# Antibody Contacts on a Helical Face of 4-Carboxymuconolactone Decarboxylase

An aspartate sits among several arginines on a helical face of the target, 4-carboxymuconolactone decarboxylase from Actinomycetes. Alanines and leucines add nonpolar surface to this charged site, and the binder that covers it is an antibody Fv. All structures and binding outcomes here are predicted by computation, and none comes from an assay.

Target sequence: MNDRLALGLARQAELAGPDDRRRDTYARVARIAPDLPRLAIEFAWGDIHRRPGLDAARRELVVLGALIALGGVHAQIESHLDSALNAGLSPGELVEAIMQALPYAGFPRVFAAMDLACDVFERRGVVPARPPDMKE

Starting Fv: VH: QVQLVQSGAEVKKPGSSVKVSCKASGGDFKVYAYHWVRQAPGQGLEWMGEIITAEKRLDYNQRFKGRVTITADESTSTAYMELSSLRSEDTAVYYCARGSSPFFPRILGIWGQGTLVTVSS VL: DIVMTQTPLSLSVTPGQPASISCRSSQSLLASEGTTYLHWYLQKPGQSPQLLIYEASYRASGVPDRFSGSGSGTDFTLKISRVEAEDVGVYYCMQAVKSPYTFGQGTKLEIK

Numbering runs sequentially along each chain rather than following an antibody scheme. Binder residues carry the label VH or VL, and unlabelled residues belong to the target. Each round makes one or more swaps in the template, the best design so far.

## CDR-H3 and CDR-L1

Round 1 combines VH F104I + VL G34P. VH Phe104 rests against Ala27 and Ala30, while VL Gly34 only grazes Arg28. Predicted binding is essentially unchanged, so the template stays. The proline gains contact with Arg28, but the isoleucine keeps only Ala27, and VL Glu33 leaves Thr25. Gains and losses may cancel.

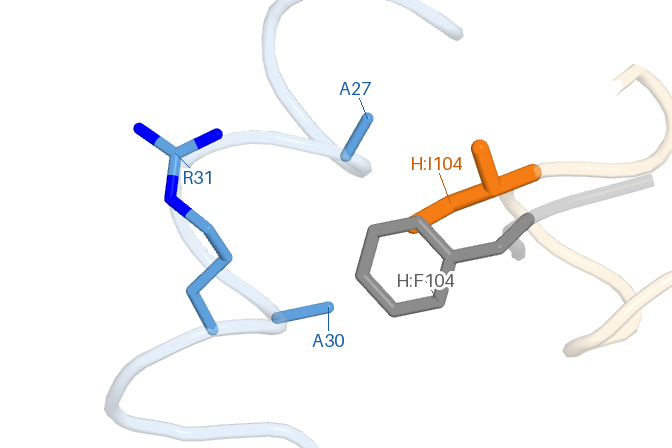
VH F104I, with the old side chain gray, the new one orange, and target Ala27, Ala30 and Arg31 blue. In every panel, a dashed line is a polar contact in that particular model; the text follows the consensus of the predictions, so the two can differ.

Round 2 tries VH F103S + VL S32G. VH Phe103 nestles among Leu5, Pro37, Arg38 and Ile41, whereas VL Ser32 has no steady partner. The variant ranks lower, and no reliable model of its complex emerges. Losing the large nonpolar ring is a plausible cause, although the swaps are not tested separately.

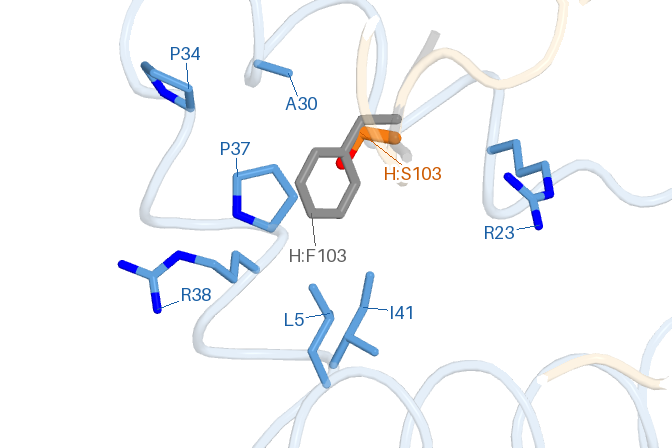
VH F103S beside target Leu5, Pro37, Arg38 and Ile41.

Round 3 makes VL T35N, replacing a threonine that just brushes Asp24 and Arg28. This design is expected to be a far stronger binder and becomes the template. The asparagine lies against both residues and hydrogen-bonds to the Asp24 backbone. VL Ser32 now engages Arg21 and Asp24, and VH Phe103 reaches Ala30, although VH Pro102 leaves Leu5 and VH Arg106 loses its salt bridge to Asp24. The amide probably anchors CDR-L1 to the helix.

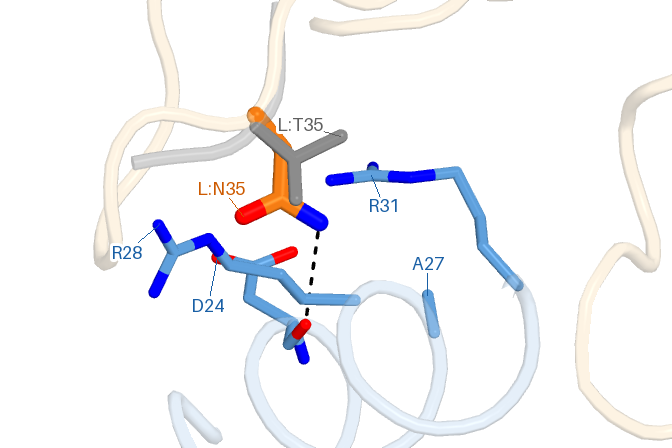
VL T35N beside target Asp24, Ala27, Arg28 and Arg31.

Round 4, VL N35E, changes the asparagine bonded to the Asp24 backbone. Predicted binding is sharply reduced. The glutamate still touches Asp24, but the hydrogen bond is gone, as is the one from the VL Ser32 backbone. A carboxylate cannot donate such a bond, and the neighboring negative charges probably repel.

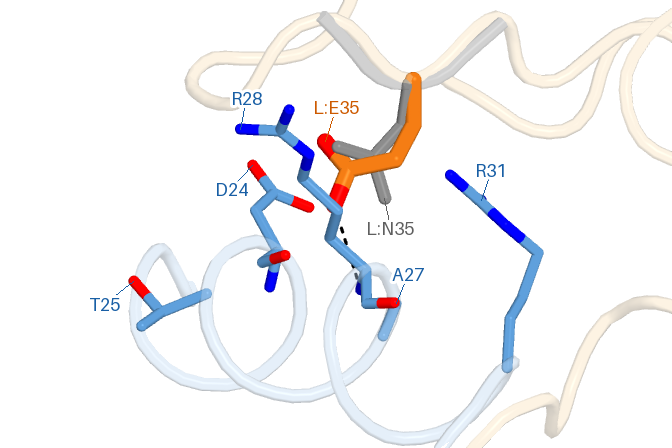
VL N35E near target Asp24, Thr25 and Arg28.

Round 5 introduces VH P102S + F103Y. The proline skims Leu5, Leu9 and Arg23, and the phenylalanine contacts Ala30, Pro37, Arg38 and Ile41. Together the swaps are expected to reduce affinity. Serine stays as peripheral as proline, while tyrosine keeps every partner except Ala30. A looser loop or a poorly accommodated hydroxyl could be responsible.

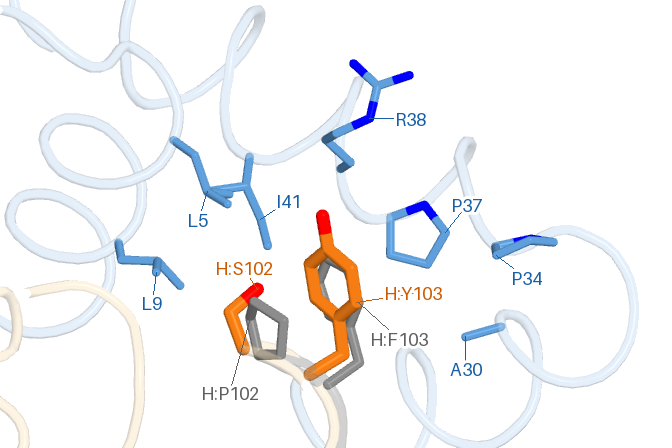
VH P102S + F103Y with target Leu5, Leu9, Ala30, Pro37, Arg38 and Ile41.

## CDR-H2 and CDR-L1

Round 6 pairs VH A54M + VL S32D. The alanine sits against Ala6, and the serine touches Arg21 and hydrogen-bonds to Asp24. The pair ranks far lower, and the complex cannot be modelled with confidence. Methionine may crowd the helix, aspartate may repel Asp24, or both.

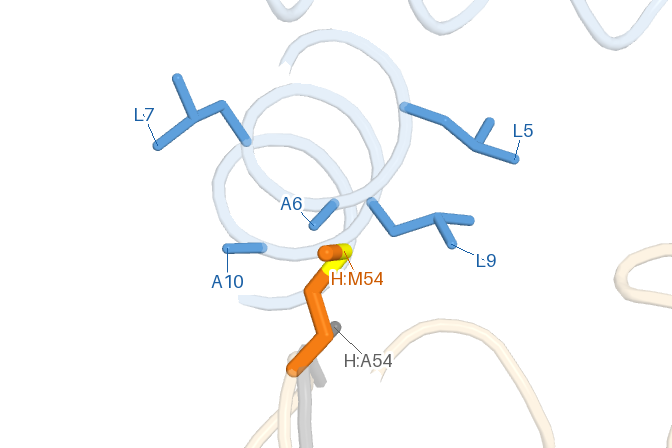
VH A54M, laid onto the earlier design's pose, near target Ala6, Leu9 and Ala10.

In round 7, VH E55D shortens a glutamate that lies along Leu9 and Ala13 and forms a salt bridge with Arg23. A weaker binder is expected. Aspartate keeps the salt bridge but loses the nonpolar contacts, and among other shifts VL Ser32 releases Arg21 and Asp24. Charge alone appears insufficient here without reach.

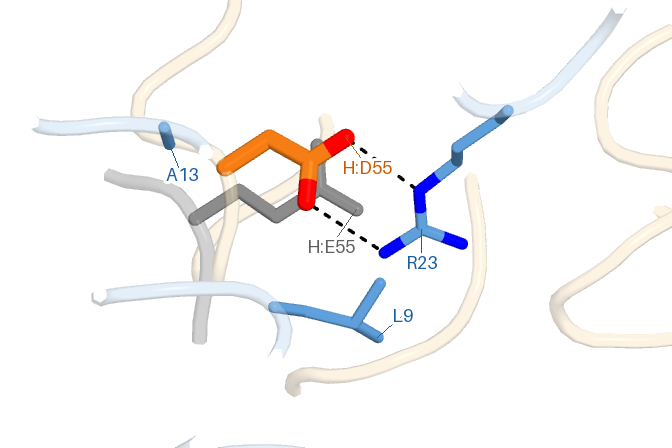
VH E55D beside target Leu9, Ala13 and Arg23.

Round 8 makes VL N35R, where the asparagine contacts Asp24 and Arg28. The swap is expected to reduce affinity greatly. No dependable pose shows why, but a long, positive side chain may fit badly beside Arg28.

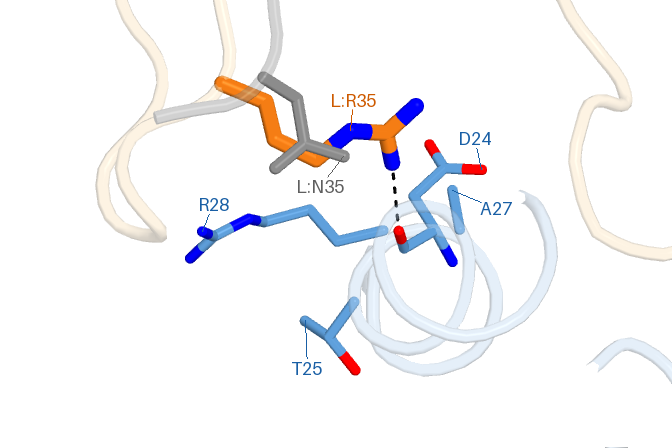
VL N35R near target Asp24, Thr25, Ala27 and Arg28.

Round 9, VL N35Q, adds a methylene to the same side chain facing Asp24 and Arg28. It ranks lower. Glutamine reproduces the asparagine's contacts, hydrogen bond included, but the VL Ser32 backbone loses its bond to Asp24. The extra length may nudge the loop out of place.

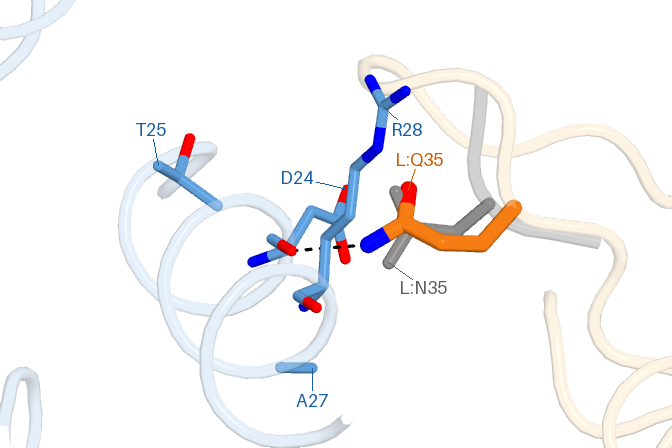
VL N35Q near target Asp24, Thr25, Ala27 and Arg28.

Round 10 reverses a charge with VL E33K. The glutamate touches Asp24 and Thr25, and its backbone hydrogen-bonds to Arg28. Predicted binding is about the same, and the template is retained. Lysine keeps only the backbone bond, suggesting that the glutamate's other contacts contribute little.

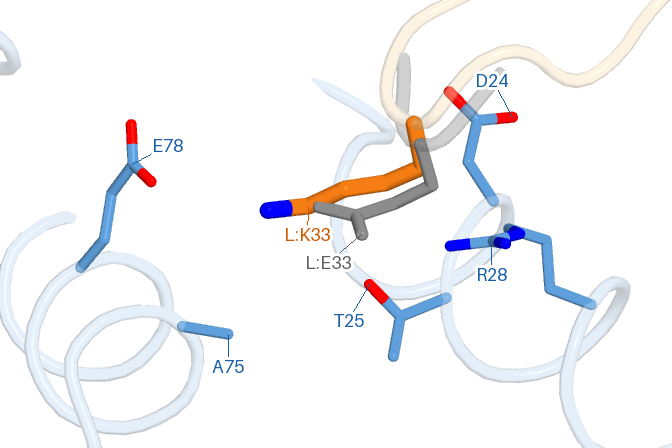
VL E33K with target Asp24, Thr25 and Arg28.

Round 11 combines VH F104V + VL N35Q. The phenylalanine covers Ala27, Ala30 and Arg31, while the asparagine meets Asp24 and Arg28. Predicted binding is reduced. Valine reaches only Ala27, and glutamine again preserves the amide's contacts. Because VL N35Q ranks lower by itself, the valine need not be at fault.

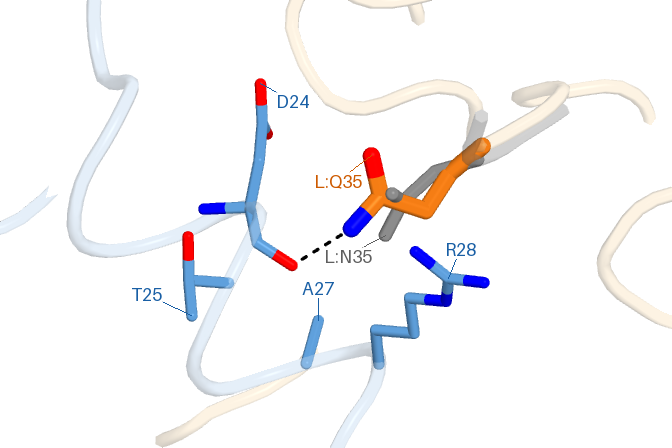
VL N35Q facing target Asp24, Ala27 and Arg28.

## CDR-H1 and the other contact loops

Round 12 makes VH K30R at a lysine that forms a salt bridge with Asp3 and leans on Ala6. The swap is expected to enhance affinity, and it joins VL T35N in the template. Arginine keeps both contacts, and VH Asp28 now meets Met1. The broader guanidinium group may pair with Asp3 in a more favorable geometry.

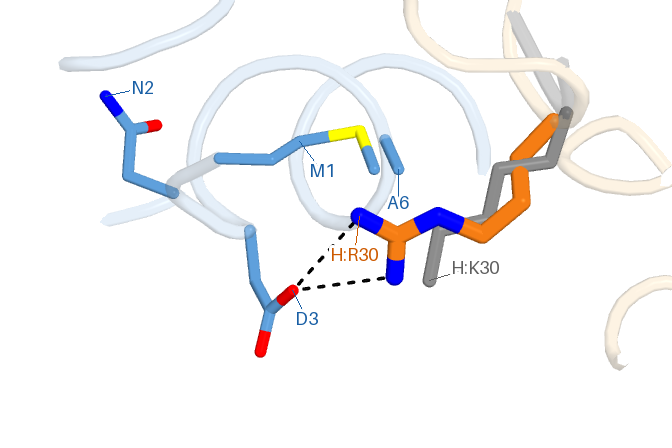
VH K30R beside target Met1, Asn2, Asp3 and Ala6.

Round 13, VH E55M, replaces the glutamate touching Leu9, Ala13 and Arg23. The variant ranks about level and is not carried forward. Methionine gives up the Arg23 salt bridge but still covers Leu9 and Ala13. Set beside the aspartate variant, this suggests that length and packing matter more here than charge.

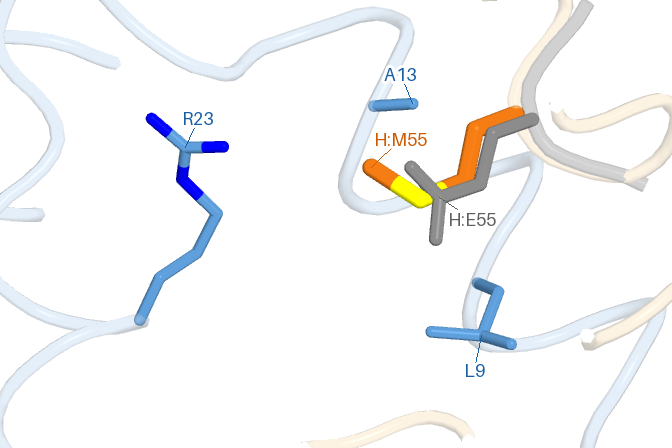
VH E55M beside target Leu9, Ala13 and Arg23.

Round 14 tries VH G27F + VL E33L. The glycine scarcely reaches Met1, and the glutamate contacts Asp24 and Thr25. This variant is expected to be a weaker binder. Phenylalanine finds no steady partner, leucine keeps the old contacts and adds Arg28, and VL Ser32 leaves Arg21. These contacts do not clearly explain the decline.

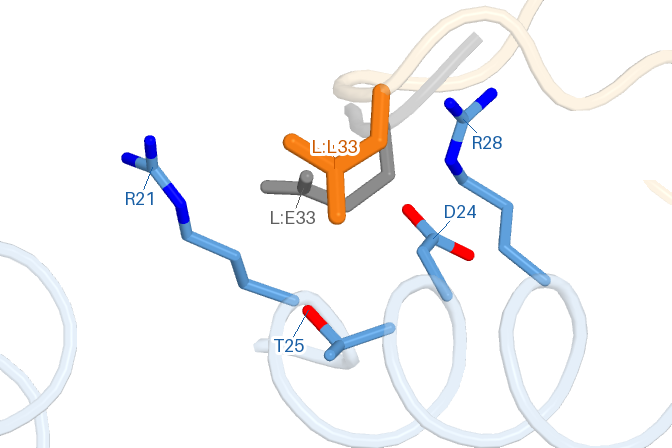
VL E33L with target Arg21, Asp24, Thr25 and Arg28.

Round 15 makes VH D28Y + F104M. The aspartate touches Met1, and the phenylalanine spans Ala27, Ala30 and Arg31. The pair ranks lower. Tyrosine contacts Asn2 instead of Met1, while methionine retains Ala30 and Arg31 but misses Ala27. Either shift could account for the result.

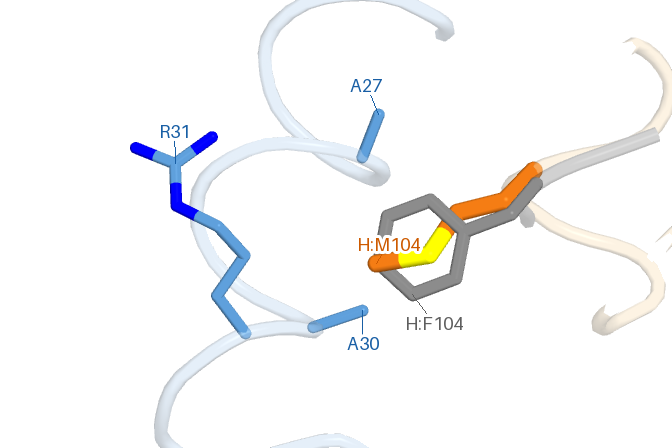
VH F104M beside target Ala27, Ala30 and Arg31.

Round 16 joins VH E55M + F104Q. The glutamate contacts Leu9, Ala13 and Arg23, and the phenylalanine lies over Ala27, Ala30 and Arg31. Predicted binding is improved, and both swaps enter the template. Methionine covers Leu9 and Ala13, while glutamine touches only Ala27. VH Pro102 and VH Phe103 regain Leu5, and VH Arg106 recovers its salt bridge to Asp24, although VH Phe103 leaves Ala30 and VL Ser32 sheds contacts. Since VH E55M alone is neutral, the glutamine probably helps CDR-H3 settle, perhaps only in the methionine's company.

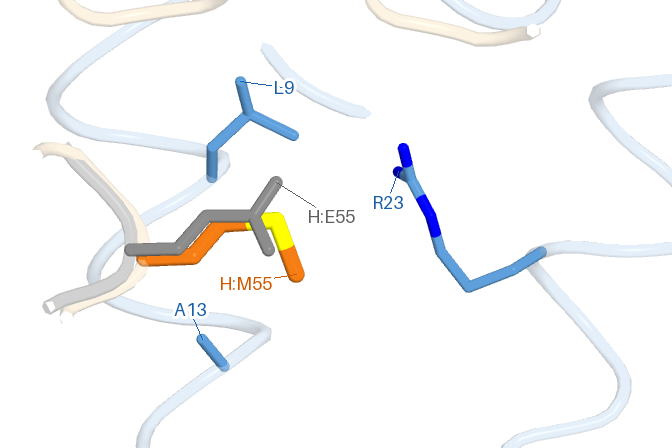
VH E55M facing target Leu9, Ala13 and Arg23.

## The whole interface

The best design carries VH K30R + E55M + F104Q and VL T35N. It ranks far higher than the start, and its interface is predicted with confidence.

Final Fv: VH: QVQLVQSGAEVKKPGSSVKVSCKASGGDFRVYAYHWVRQAPGQGLEWMGEIITAMKRLDYNQRFKGRVTITADESTSTAYMELSSLRSEDTAVYYCARGSSPFQPRILGIWGQGTLVTVSS VL: DIVMTQTPLSLSVTPGQPASISCRSSQSLLASEGNTYLHWYLQKPGQSPQLLIYEASYRASGVPDRFSGSGSGTDFTLKISRVEAEDVGVYYCMQAVKSPYTFGQGTKLEIK

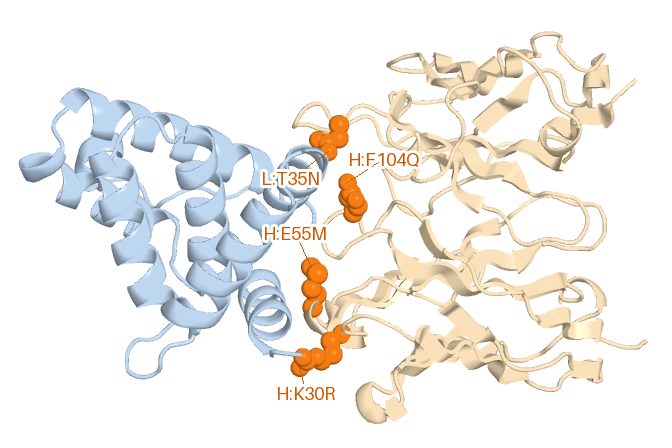
The final complex, with the target pale blue, the binder pale orange, and side chains that differ from the start as orange spheres.

The predictions favor a short, neutral hydrogen-bond donor at VL position 35, where asparagine meets the Asp24 backbone. They also favor keeping VH Phe103 among Leu5, Tyr26, Pro37, Arg38 and Ile41, although its replacements appear only alongside other swaps. VH position 30 does better with arginine than lysine opposite Asp3, and VH position 55 calls for a side chain long enough to reach Leu9 and Ala13, charged or not. VH position 104 need not be aromatic, since glutamine serves well alongside VH Met55. Untested but present in the final model are the contacts of VH Arg106 and VL Tyr37 with Asp24, and of VL Glu55 and VL Tyr58 with Arg31.

The predictions disfavor long or charged residues at VL position 35 and shortening VH position 55 to aspartate. Less certainly, because the evidence comes from a paired swap, they argue against bulk at VH position 54 and negative charge at VL position 32, next to the target's Asp24.